# Side-chain preferences of a minibinder against a bacterial Rieske protein

The target is a bacterial protein containing a Rieske domain, a fold known for carrying an iron-sulfur cluster. Its binding site combines a largely hydrophobic helix near the N terminus with a surface of strands and loops, where aromatic residues and prolines lie beside acidic ones.

Target sequence: MTRILQTRTGWSRRKFFVFLGSLTLIYPICRFAAFHVPKKPVLINISKPILTGGYFVASDFVLFDRGDSVWALSRKCTHLGCKLTYHEDRDIFECPCHQSQFHAETGEAIRGPATKPLAFFPVEKRASDPFYVVTT

The binder has 63 residues arranged in three helices.

Starting design: PSRAEIRRAARREAEEIRRRLGLSERQARWLEQLLRMAFRIFLRGKPEDAIEMVAQSLPYVLA

The predicted pose of the binder on its target:
Amino acid sequence: MTRILQTRTGWSRRKFFVFLGSLTLIYPICRFAAFHVPKKPVLINISKPILTGGYFVASDFVLFDRGDSVWALSRKCTHLGCKLTYHEDRDIFECPCHQSQFHAETGEAIRGPATKPLAFFPVEKRASDPFYVVTT
Amino acid sequence: PSRAEIRRAARREAEEIRRRLGLSERQARWLEQLLRMAFRIFLRGKPEDAIEMVAQSLPYVLA
Repeated sequence: MTRILQTRTGWSRRKFFVFLGSLTLIYPICRFAAFHVPKKPVLINISKPILTGGYFVASDFVLFDRGDSVWALSRKCTHLGCKLTYHEDRDIFECPCHQSQFHAETGEAIRGPATKPLAFFPVEKRASDPFYVVTT
Repeated sequence: PSRAEIRRAARREAEEIRRRLGLSERQARWLEQLLRMAFRIFLRGKPEDAIEMVAQSLPYVLA
């Protein structure tokens, strides 16, 4: 049986090389960011604990806590900057201006006219108040 | 790759960058969060969007 030898298709190898290429490009970008003058951060304290699977809607972002991950995404639409609404039932952000849609888990644009993903804001989860600190 | 494989890859890359740049443990955790998102976007066949998300988000991660 030659199945083991036949599983090494150009298809799998091509995906692997593209994946490595992305890691290579991301690494230099991260390195360059460490040498540039960074944006002055604004820290937003969230004093409300969130049950796992919950979210918190703030003025400029939505904060998610899914247990094994905690993140926040900007509510600013990447098309023209209208403030996005989060729809829990579909787990998406939607722009009221031109109906662009974004995945809540990744910020990926799903439906135009927006094409660029939402900005990610880092989240520090804490055991005591403030239970979350979001860096914007 | 599965979600667990993506998580492990993001952790390895964030730790390597932490060592090379002298980042804090907190910055490395935030970078790992960002890379998990970026890898998922990349694997959906959108490498330019993955790069754009990283570029837009790094000032906050490295603050």

All structures and binding outcomes described here come from computational prediction, not from measurement. Each mutant is made from, and compared with, the best design so far, called the working design.

## Contacts of the first and third helices

The mutation L58->Y alters a leucine in binder helix 3 that rests against I29 of the target helix. The mutant is expected to be a much weaker binder. It has no reliably modelled pose, so the new contacts are unknown, but a larger side chain with a polar tip may fit poorly against this hydrophobic surface.

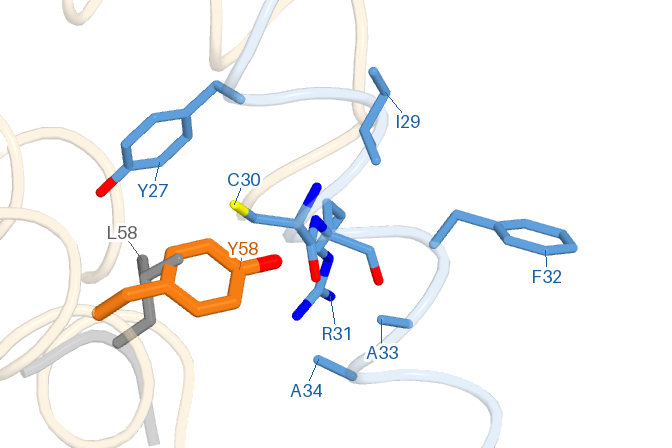
L58->Y is shown near target I29, F32 and A33, with the old side chain in gray, the new one in orange and target residues in blue. The close-ups each come from a single predicted structure, whose polar contacts are dashed; the text goes by what most predictions agree on, which may be fewer bonds.

In the same helix, M53->I replaces a methionine that touches target P117. The modelled interaction gets weaker. Isoleucine keeps that contact and adds target F120, while binder R7 loses its salt bridge to target D68. The branched side chain may seat the binder less favorably despite the added contact.

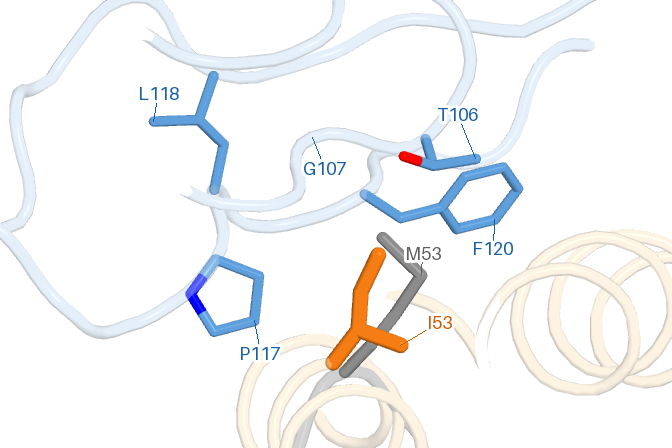
M53->I is shown with target P117, L118 and F120.

Binder R20, in helix 1, lies against target Y27, and R20->V shortens it. This mutant underperforms in silico. Valine makes no lasting target contact, and the salt bridge from binder R7 again disappears, suggesting that arginine's reach helps hold this helix in place.

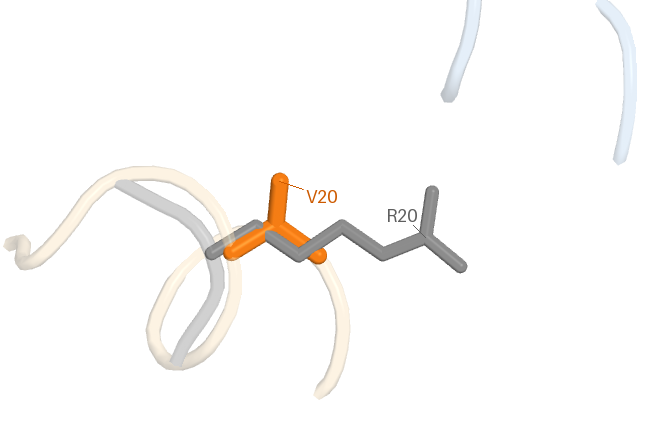
R20->V is shown with the old binder laid onto the new pose and no target residue close enough to draw.

## The central helix against the target strands

W30->R changes a tryptophan in binder helix 2 that sits on target P122. The mutation is predicted to boost binding greatly and enters the working design. Arginine retains P122 and also contacts target T135, with which it forms a hydrogen bond. Its aliphatic stem probably preserves the packing while its tip reaches a polar partner. Farther away, binder E5 gains a salt bridge to target R14.

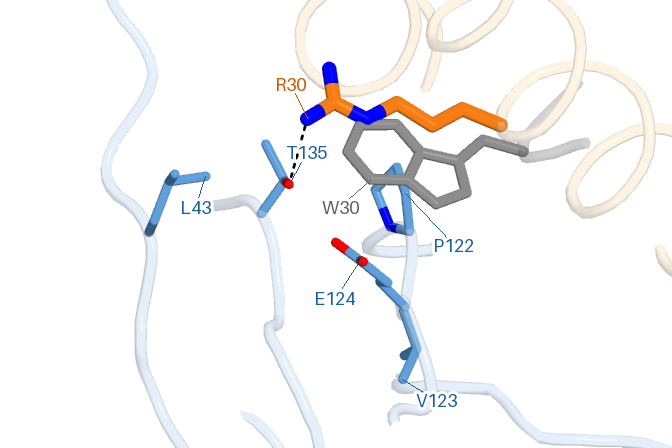
W30->R is shown with target L43, P122 and T135.

Two turns along, M37->I replaces a methionine nestled among target W71, L73, T106 and F120. The mutant outperforms the working design in silico, so I37 is carried forward with R30. Isoleucine gives up L73 but keeps the other partners, and contacts appear between binder R44 and target E108 and between binder I51 and target P28. A compact, less flexible hydrophobic side chain may suit this partly aromatic patch.

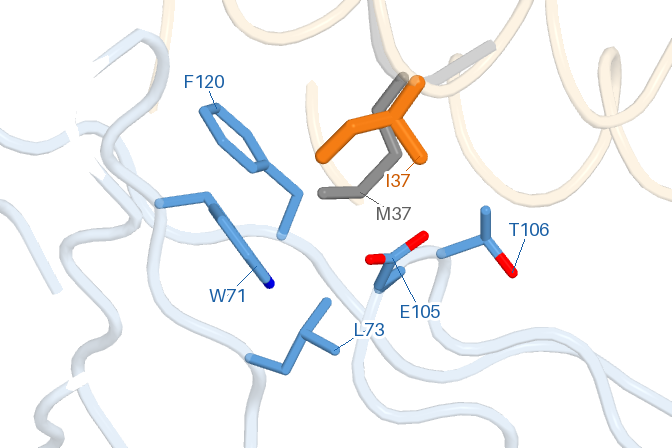
M37->I is shown with target W71, L73, T106 and F120.

## The N-terminal edge and the surface around target P122

E5->I removes a charge from binder helix 1, where the glutamate now only grazes target R14. Predicted binding is essentially unchanged, and E5 stays. Isoleucine merely brushes target W11, so neither side chain appears engaged enough to matter much.

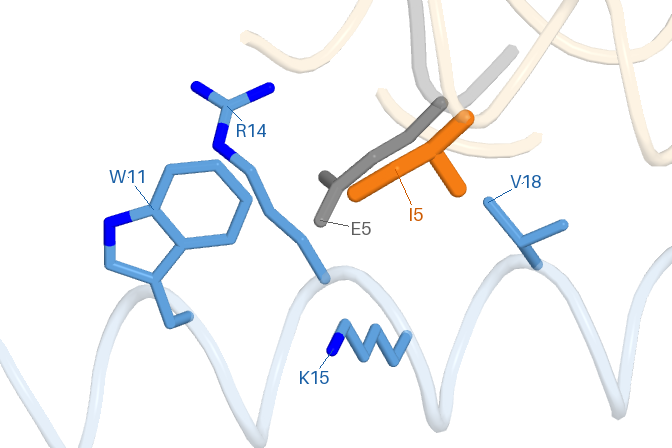
E5->I is shown with target W11, R14 and V18.

R30->W restores the original tryptophan, now alongside I37, in place of the arginine that contacts target P122 and T135. The modelled interaction gets much weaker. Tryptophan touches both residues but makes no hydrogen bond to T135, and binder Q33 loses its bond to the backbone of target V70. Packing alone seems insufficient at position 30, whether position 37 holds methionine or isoleucine.

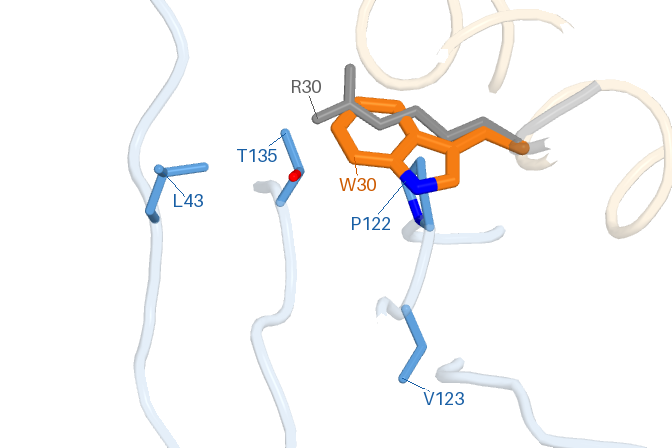
R30->W is shown with target P122, V123 and T135.

Near the end of binder helix 3, Y60->R replaces a tyrosine lying against target K39, F121, P122 and T136. The mutation is predicted to diminish binding. The pose shifts, and arginine trades K39 for target T135 while forming a hydrogen bond to the T136 backbone. A positive charge may be unwelcome so near the target lysine and binder R30.

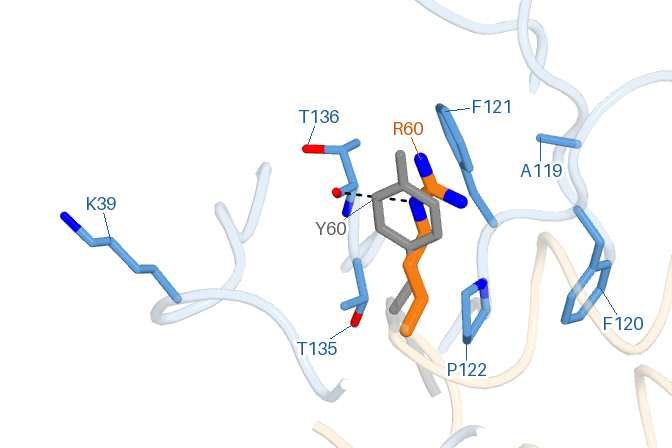
Y60->R is shown with target K39, F121, P122, T135 and T136.

Binder L34 meets target F120 from the middle of helix 2, and L34->P substitutes proline. The mutant underperforms by a wide margin in silico. Proline holds no stable target contact, and binder Q33 and R36 lose their hydrogen bonds to the target backbone at V70, V123 and D68. Lacking an amide hydrogen, proline probably distorts the helix and displaces its neighbors.

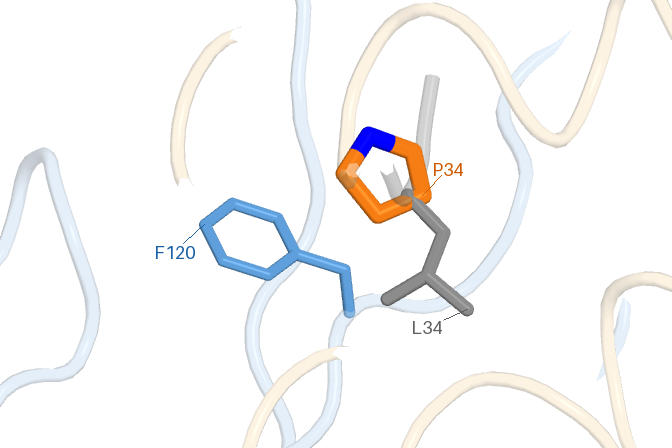
L34->P is shown with target F120.

R30->T puts a short polar residue in place of the binder arginine that spans target P122 and T135. A much weaker binder is expected. Threonine reaches only P122, while binder Q33 loses its bond to target V70 and binder I37 leaves target W71. Taken with the tryptophan results, this suggests that position 30 needs both length and a well-placed hydrogen-bonding group.

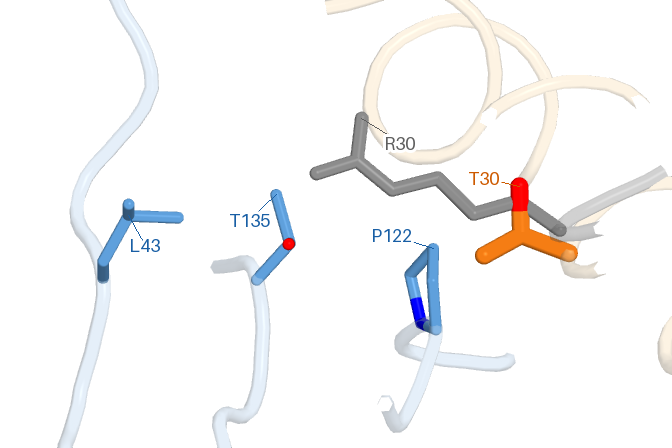
R30->T is shown with target L43, P122 and T135.

## The interface rim and the target helix

At the start of binder helix 1, R3->K exchanges an arginine that forms a salt bridge with target E105. The modelled interaction holds steady, and the working design keeps R3. Lysine pairs with target D68 instead, so one acidic partner apparently substitutes for the other.

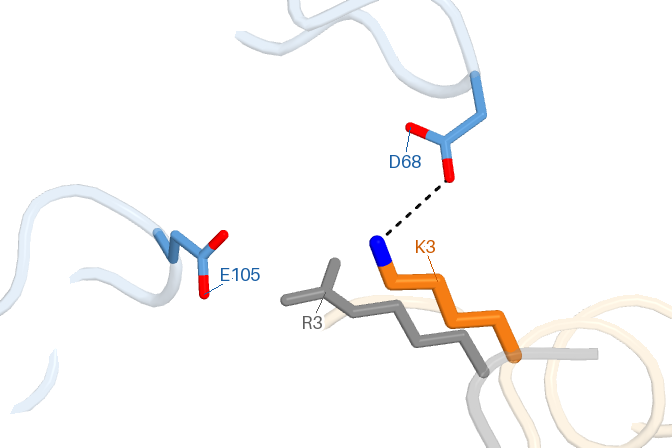
R3->K is shown with target D68 and E105.

I17->F enlarges a residue of binder helix 1 that leans on target I29. The mutant performs about as well in silico and is not adopted. Phenylalanine touches both I29 and I26 of the target, but binder E13 loses its own contact with I26, which may offset the gain.

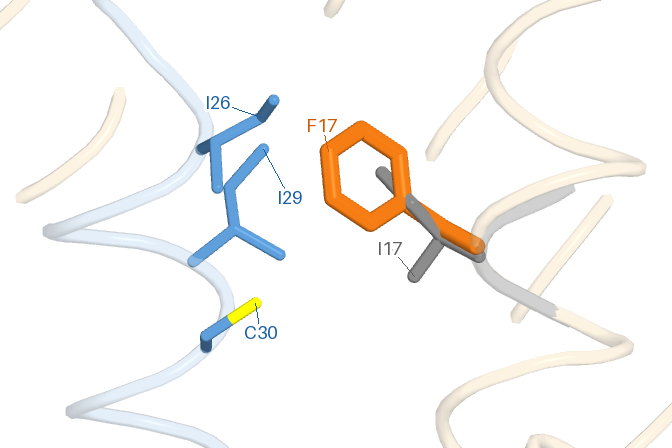
I17->F is shown with target I26, I29 and C30.

Y60->S removes the binder ring that contacts target K39, F121, P122 and T136. Expected binding stays about the same, and Y60 is retained. In a shifted pose, serine touches P122 and forms hydrogen bonds with K39 and the T136 backbone. These bonds may compensate for lost packing. Arginine also bonds to that backbone, so its poorer result more plausibly reflects its charge or the loss of K39.

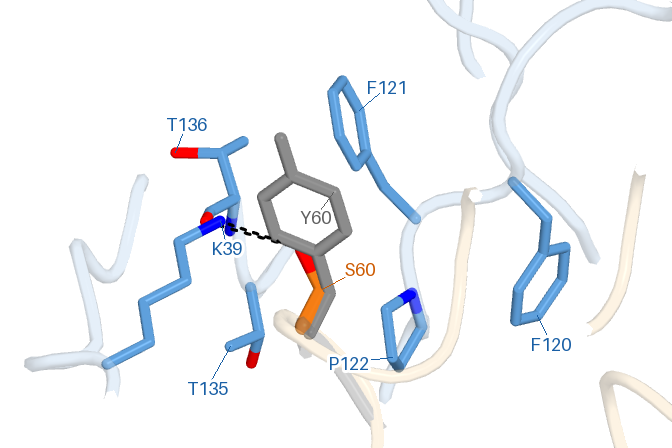
Y60->S is shown with target K39, P122 and T136.

With I17->L, the binder isoleucine against target I29 becomes its isomer. No appreciable change in binding is predicted, and I17 remains. Leucine keeps the same partner, as phenylalanine does, suggesting that this position accepts hydrophobic side chains of several shapes.

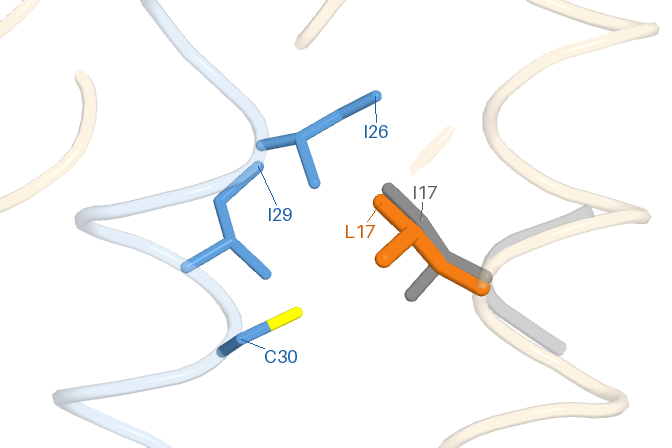
I17->L is shown with target I26, I29 and C30.

Binder F39, in helix 2, lies across G21, S22 and L25 of the target helix, and F39->L makes it aliphatic. The mutant is level with the working design in silico and is not carried forward. Leucine contacts target F16 instead, so the target helix may offer alternative hydrophobic contacts of similar value.

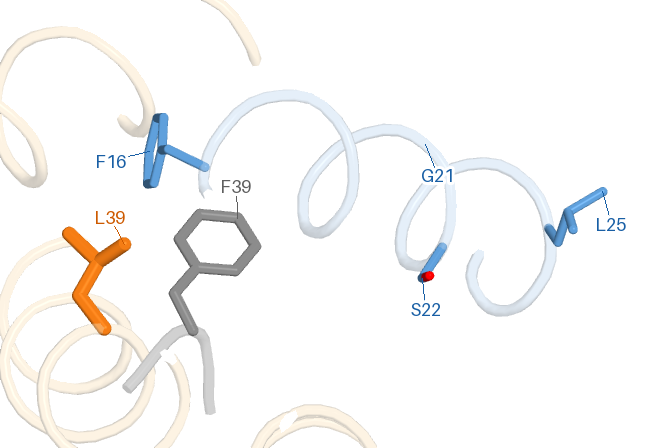
F39->L is shown with target F16, G21, S22 and L25.

D49->Y replaces an aspartate in binder helix 3 that only skims target T115 and P117. The mutant is expected to be a weaker binder. Tyrosine settles against target E108 and A109, while binder P1 loses target R14. These contacts do not clearly explain the result, although the ring may crowd E108, the salt-bridge partner of binder R44 and K46.

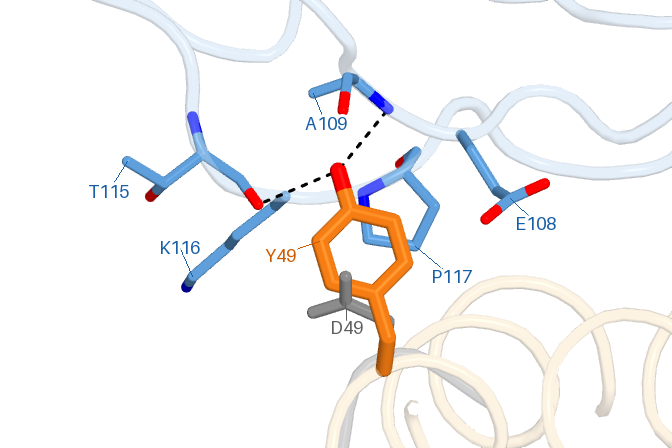
D49->Y is shown with target E108, A109, T115 and P117.

## The interface as a whole

The best design overall is W30->R + M37->I. Its interface is modelled with confidence, and it is expected to be a much stronger binder than the starting design.

Final design: PSRAEIRRAARREAEEIRRRLGLSERQARRLEQLLRIAFRIFLRGKPEDAIEMVAQSLPYVLA

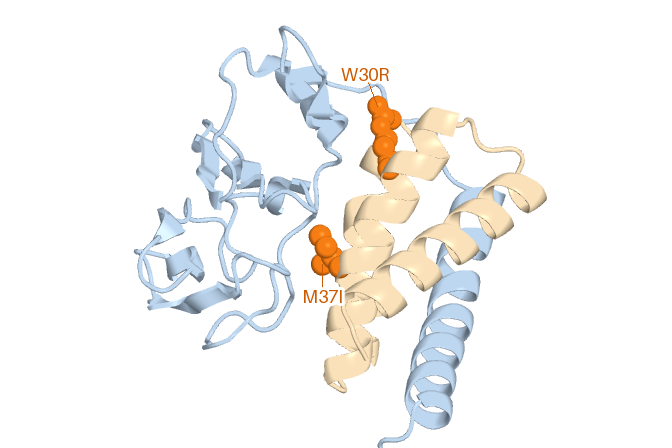
The final complex is shown with the target in pale blue, the binder in pale orange and the side chains changed by W30->R + M37->I as orange spheres.

The predictions favor a binder anchored by an unbroken central helix. Position 30 does best with arginine, which can lie over target P122 and form a hydrogen bond with T135. Position 37 prefers isoleucine to methionine against target W71 and F120, and binder L34 also covers F120. Around this core, binder Q33 and R36 bond to the target backbone, and binder R40, R44 and K46 pair with target E105 and E108, although no mutant tests these residues directly.

On the flanking helices, the predictions favor keeping binder L58, M53, R20 and D49. There is more freedom elsewhere: positions 17 and 39 accept aliphatic or aromatic side chains, position 3 arginine or lysine, position 5 glutamate or isoleucine, and position 60 tyrosine or serine.

The largest predicted penalties come from tryptophan or threonine at binder position 30, proline at 34 and tyrosine at 58. Valine at 20, tyrosine at 49, isoleucine at 53 and arginine at 60 are also best avoided, even though the latter three each gain new contacts with the target.